# Mutating a nanobody against an AtuA-like ferredoxin-fold domain

The surface covered by this nanobody belonged to a bacterial AtuA-like ferredoxin-fold domain-containing protein. It consisted mostly of β-strands, with a short loop and a small helical patch, and it mixed charged side chains with hydrophobic ones. All structures and effects here came from comparing computed models, and none was measured.

Target sequence: MRIQLVRIAHARGGDKGDKADLGLFAYDVATYAVLKREVSAERVAAHFAGIAKGKVECFPLDNLLALKFVLHEALDGGAARSLRSDNLGKSLAAGLLRMEIEVPDDFPLRHPGPI

Starting nanobody: EVQLVESGGGLVQPGGSLRLSCAASGRTDSINAMAWFRQAPGQEREFVAGILWDGGRTLYADSVRGRFTNSRDNSKNTLYLQMNSLRAEDTAVYYCAADFTQFIEFLYHPEIYEYWGQGTLVTVSS

Numbering runs sequentially along each chain, not by an antibody scheme. The starting binder used mainly CDR3, which stretched from target K19 and D21 to L61 and N63, while CDR1 approached target K16. Each candidate was made from the best design so far, the incumbent, and compared with it.

## S30V

S30V in CDR1 left predicted affinity about level, and the starting design stayed the incumbent. The serine had grazed target K16, and valine grazed both K16 and G17, probably too lightly for its hydrophobicity to count.

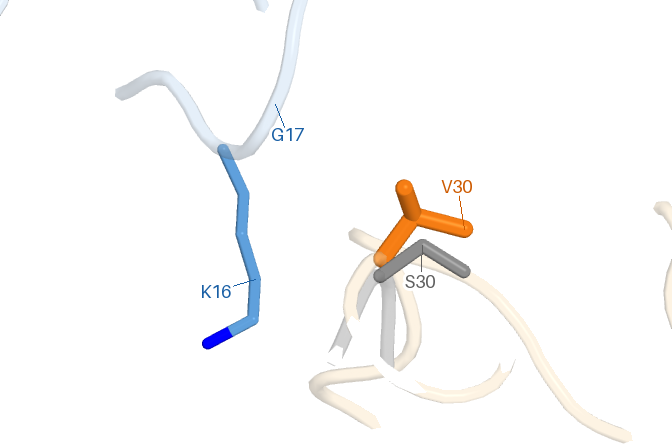
S30V beside target K16 and G17, with the old side chain gray, the new one orange and target residues blue. The close-ups each come from a single predicted structure, whose polar contacts are dashed; only those that persist from model to model count as bonds in the text.

## D99W and T101Y

The predicted effect of D99W and T101Y in CDR3 was negative, and both were dropped. Binder D99 had formed a salt bridge with target K68, and T101 a hydrogen bond to target D21. The candidate could not be placed reliably, perhaps because bulky aromatics had replaced small polar partners.

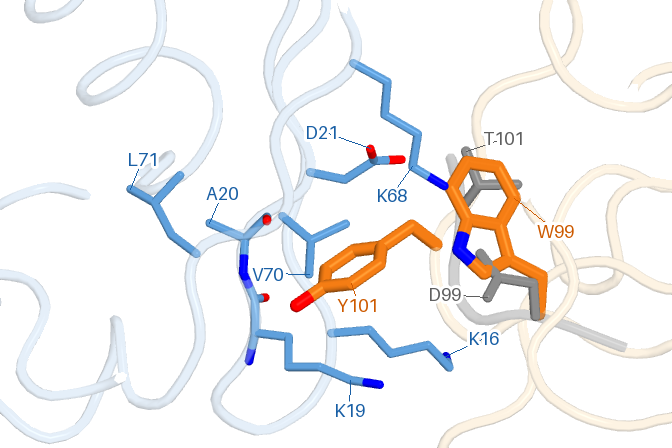
D99W and T101Y laid onto the earlier design's pose, near target K68 and D21.

## S30G, F103Y and F106W

S30G, F103Y and F106W were predicted to weaken binding and were not kept. In CDR3, F103 had lain against target R12, G13, D21 and L22, and F106 against target F25, L61, L64 and K68. Either enlarged ring might have fitted poorly, but the pose was uncertain, and the CDR1 glycine could also have contributed.

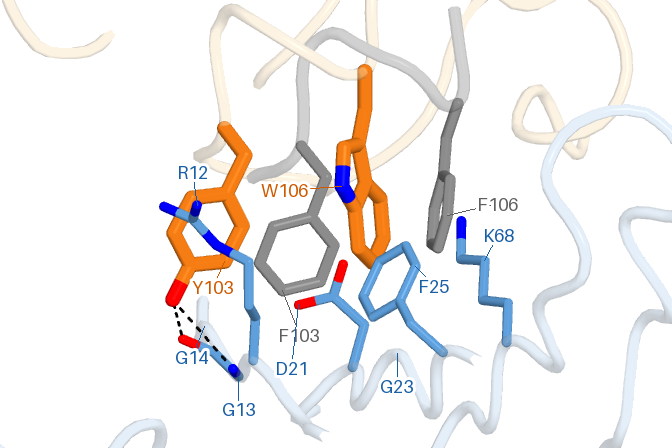
F103Y and F106W with target R12, D21, F25 and K68.

## D54S and F100M

With D54S in CDR2 and F100M in CDR3, predicted affinity hardly moved, so the incumbent stood. Serine gave up a faint contact with target K16. Methionine kept the phenylalanine's contacts with target K19, A20 and D21, trading V70 for D15 and K16. A flexible hydrophobic chain apparently could stand in for the ring.

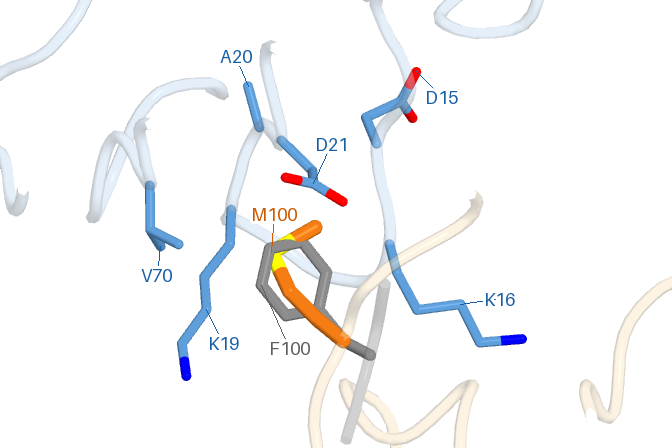
F100M among target D15, K16, K19, A20, D21 and V70.

## E114K

Predicted affinity fell with E114K in CDR3, and the candidate was set aside. The glutamate had formed a salt bridge with target K19. Reversing its charge may have been costly in this background, though the model gave no dependable pose to check.

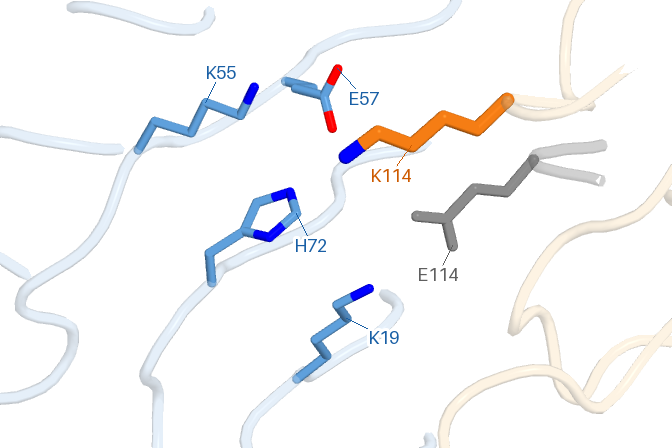
E114K with target K19, K55, E57 and H72.

## N32W, F100T and F106D

N32W, F100T and F106D had a negative predicted effect and were discarded. Binder N32 had rested against target K16, and both phenylalanines had covered hydrophobic surface. Aspartate seemed a poor match for target F25, L61 and L64, but the placement was uncertain and no single mutation could be blamed.

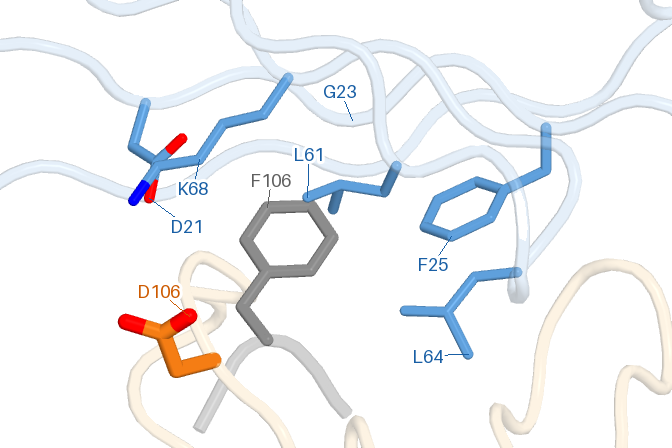
F106D facing target F25, L61, L64 and K68.

## S30T, H109N and P110A

S30T, H109N and P110A were predicted to strengthen binding, and this candidate became the incumbent. Threonine still skimmed target K16. Asparagine, like the CDR3 histidine before it, touched target L61 and hydrogen-bonded to N63, while binder position 110 had no lasting contact either way. These similar contacts did not explain the gain.

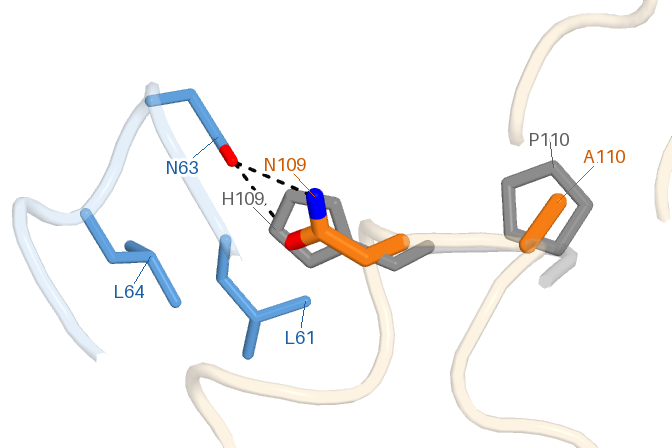
H109N and P110A near target L61, N63 and L64.

## Y108Q

Predicted affinity rose with Y108Q in CDR3, which was carried forward. The tyrosine had made no consistent contact, whereas glutamine brushed target N63 and L64, and binder E111 now settled against target L61. The slimmer side chain may have let this stretch sit better against the helical patch.

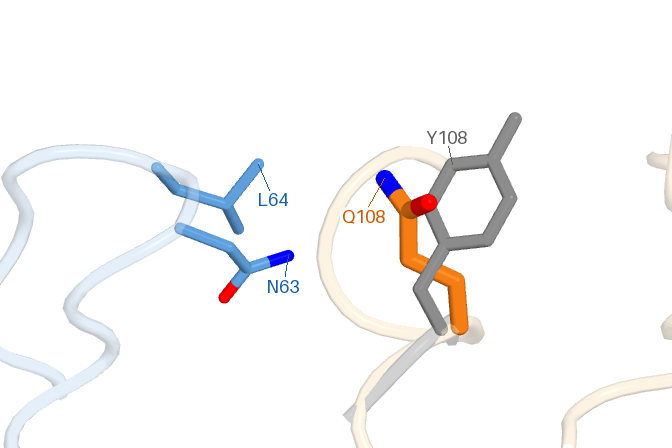
Y108Q beside target N63 and L64.

## T30S, I31T and N109Y

For T30S, I31T and N109Y the predicted effect was negative, leaving the incumbent in place. Both CDR1 positions still grazed target K16. Tyrosine kept target L61, added L64 and hydrogen-bonded to the L64 backbone, but lost the bond to N63. That exchange may have been unfavorable, although it was not tested alone.

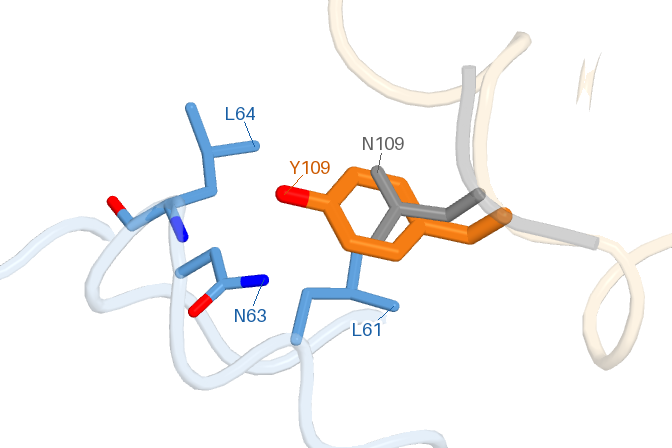
N109Y with target L61, N63 and L64.

## T30L, I31L and F103R

Predicted affinity fell sharply with T30L, I31L and F103R, and none was retained. The CDR1 residues had only skimmed target K16, while binder F103 had lain against target R12, G13 and D21. Repulsion between the new arginine and R12 was plausible, but no trustworthy pose emerged.

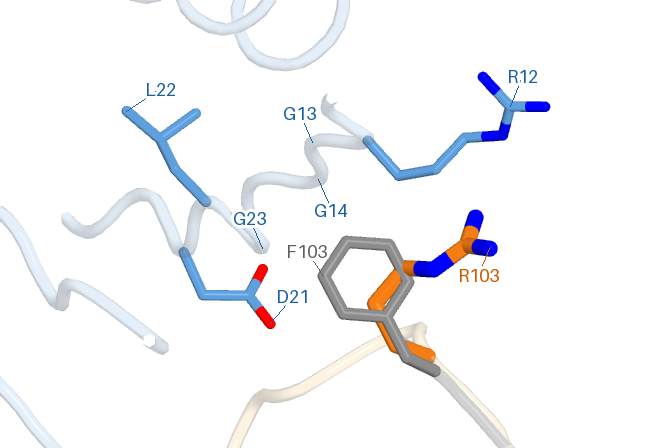
F103R near target R12, G13 and D21.

## I31T and G55D

The predicted effect of I31T and G55D was roughly neutral, and the incumbent remained. Threonine grazed target K16 as isoleucine had, and CDR2 position 55 stayed out of steady contact. Neighboring binder D54 gained a salt bridge to K16, without an evident net benefit.

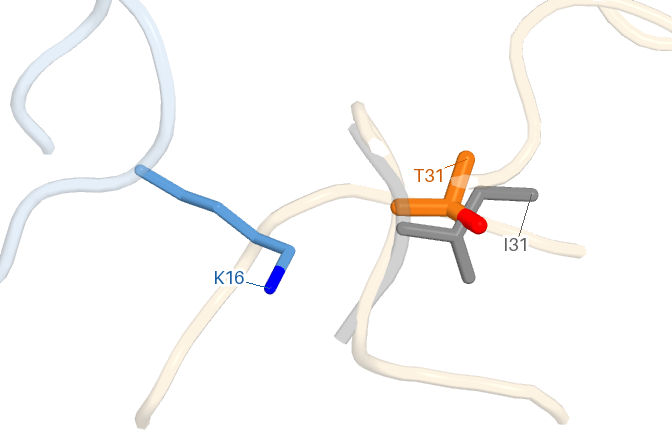
I31T beside target K16.

## I31T, I104L and E114K

Together, I31T, I104L and E114K had a positive predicted effect and gave a new incumbent. Neither binder T31 nor L104 held a steady contact. K114 lost the salt bridge to target K19 and only brushed target E57.

Elsewhere, binder D54 formed a salt bridge with target K16, the F100 backbone hydrogen-bonded to target K68, and Q102 bonded to the target D15 backbone, while E111 left target L61. Since E114K alone had lowered predicted affinity in the starting design, its effect seemed to depend on the surrounding sequence.

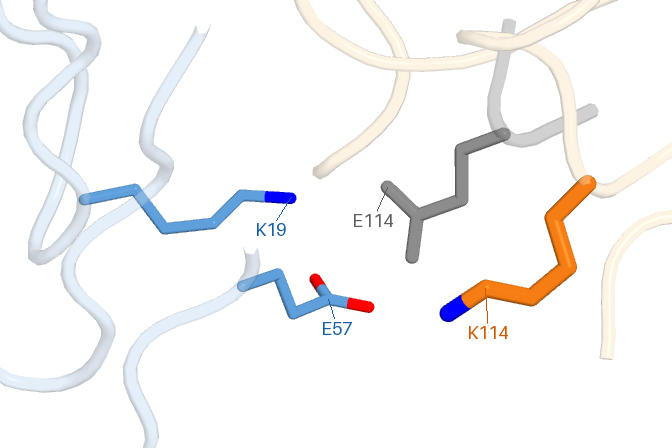
E114K with target K19 and E57.

## T30S, D54N and F106L

T30S, D54N and F106L were predicted to weaken binding greatly and were rejected. By now the binder's T30 backbone hydrogen-bonded to target K19, D54 paired with target K16, and F106 covered target G23, F25, L61, L64 and K68. Losing the charge or the broad ring could have hurt, but the pose was too uncertain to tell.

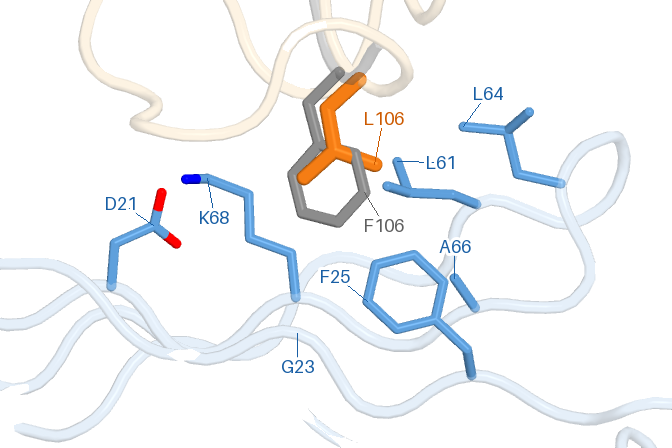
F106L among target G23, F25, L61, L64 and K68.

## T30V, N32R and D54S

The predicted effect of T30V, N32R and D54S was strongly negative, so the incumbent held. Valine lost the backbone bond to target K19, and serine lost the salt bridge to target K16. Arginine bonded to the target D15 backbone but put a positive charge beside K16.

Binder F100 and Q102 also lost their bonds to target K68 and D15, and gains that included a binder D99 salt bridge to K68 did not compensate. D54S had been tolerated earlier, when there was no salt bridge to lose.

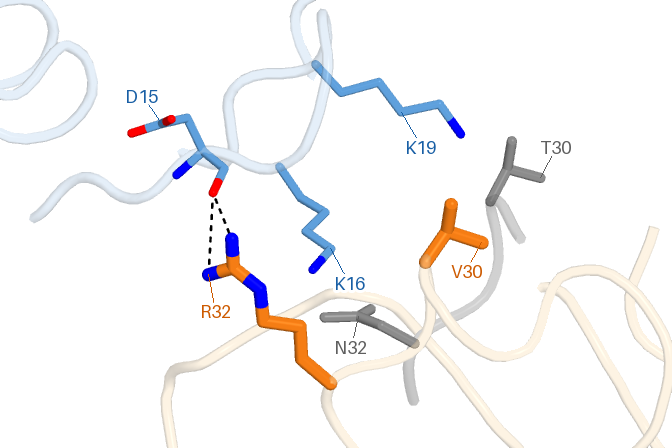
N32R and T30V with target D15, K16 and K19.

## G55D and F103L

G55D and F103L raised predicted affinity and entered the incumbent. Binder D55 had no stable contact, and leucine kept only target R12, giving up G13, D21 and L22. Binder D29 replaced N32 against target K16. G55D had appeared in a neutral candidate, which pointed tentatively to leucine, but the background had changed and the contacts left the gain unexplained.

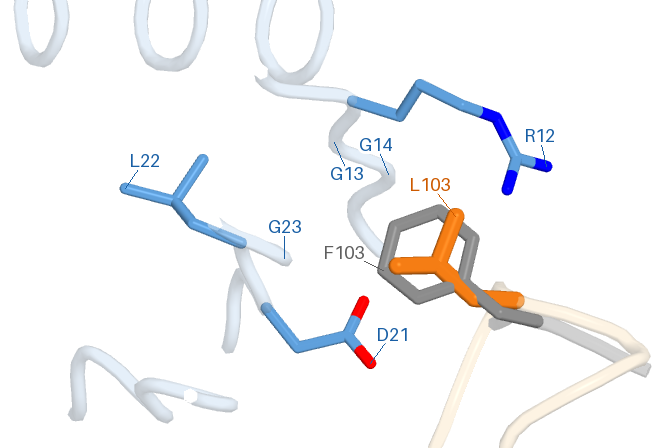
F103L with target R12, G13, D21 and L22.

## L103F, Q108G and N109F

Predicted affinity fell with L103F, Q108G and N109F, and the incumbent was kept. F103 recovered target G13, D21 and L22, and F109 lay against target L61, N63 and L64. However, binder Q108 and N109 had both hydrogen-bonded to N63, and neither replacement did. Those bonds may have mattered more than the added aromatic contact.

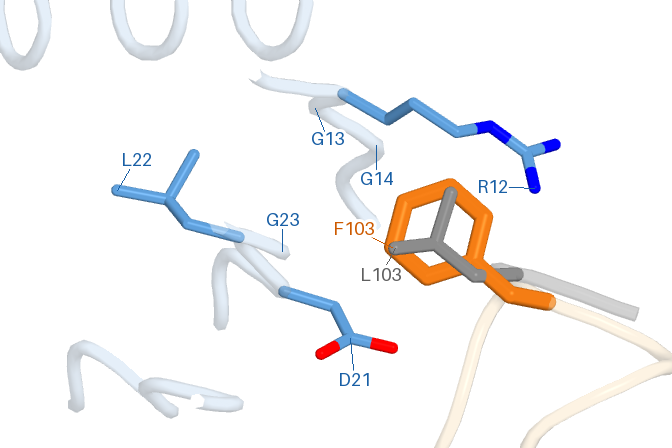
L103F with target R12, G13, D21 and L22.

## The resulting design

The best design overall carried S30T, I31T, G55D, F103L, I104L, Y108Q, H109N, P110A and E114K. It was predicted to bind far more strongly than the start, with a confidently modelled interface.

Final nanobody: EVQLVESGGGLVQPGGSLRLSCAASGRTDTTNAMAWFRQAPGQEREFVAGILWDDGRTLYADSVRGRFTNSRDNSKNTLYLQMNSLRAEDTAVYYCAADFTQLLEFLQNAEIYKYWGQGTLVTVSS

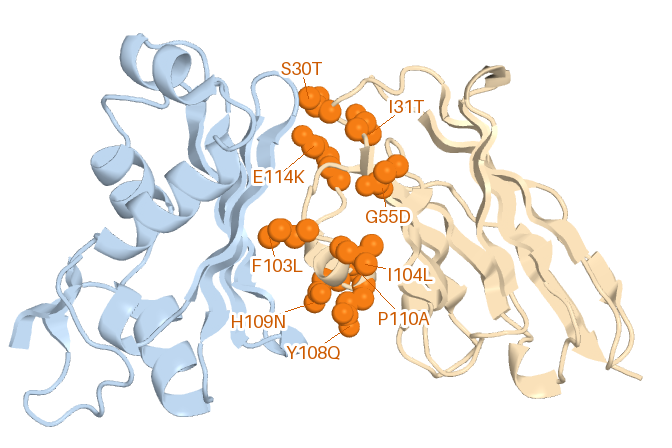
The final complex, with the target pale blue, the binder pale orange and side chains differing from the start as orange spheres.

## What this target wants from a binder

The predictions favored a CDR3 with hydrophobic anchors and small or slender polar partners. Binder F106 covered the target patch around F25, L61 and L64, and every candidate replacing it fared worse, though always alongside other mutations. Position 100 suited phenylalanine or methionine over target K19, A20 and D21, and leucine sufficed at 103 beside target R12.

Binder T101 and Q102 supplied hydrogen bonds to target D21 and D15, and the amides at 108 and 109 served target N63. Acidic residues at binder 54 and 105 complemented target K16 and R12, whereas the starting salt bridges from 99 and 114 proved dispensable in the final model.

The predictions argued against positive charge beside target K16 or R12, and against large aromatics in place of the polar residues at binder 101 or 109. Most of these preferences were inferred from combined mutations. Y108Q was the only gain isolated to a single change.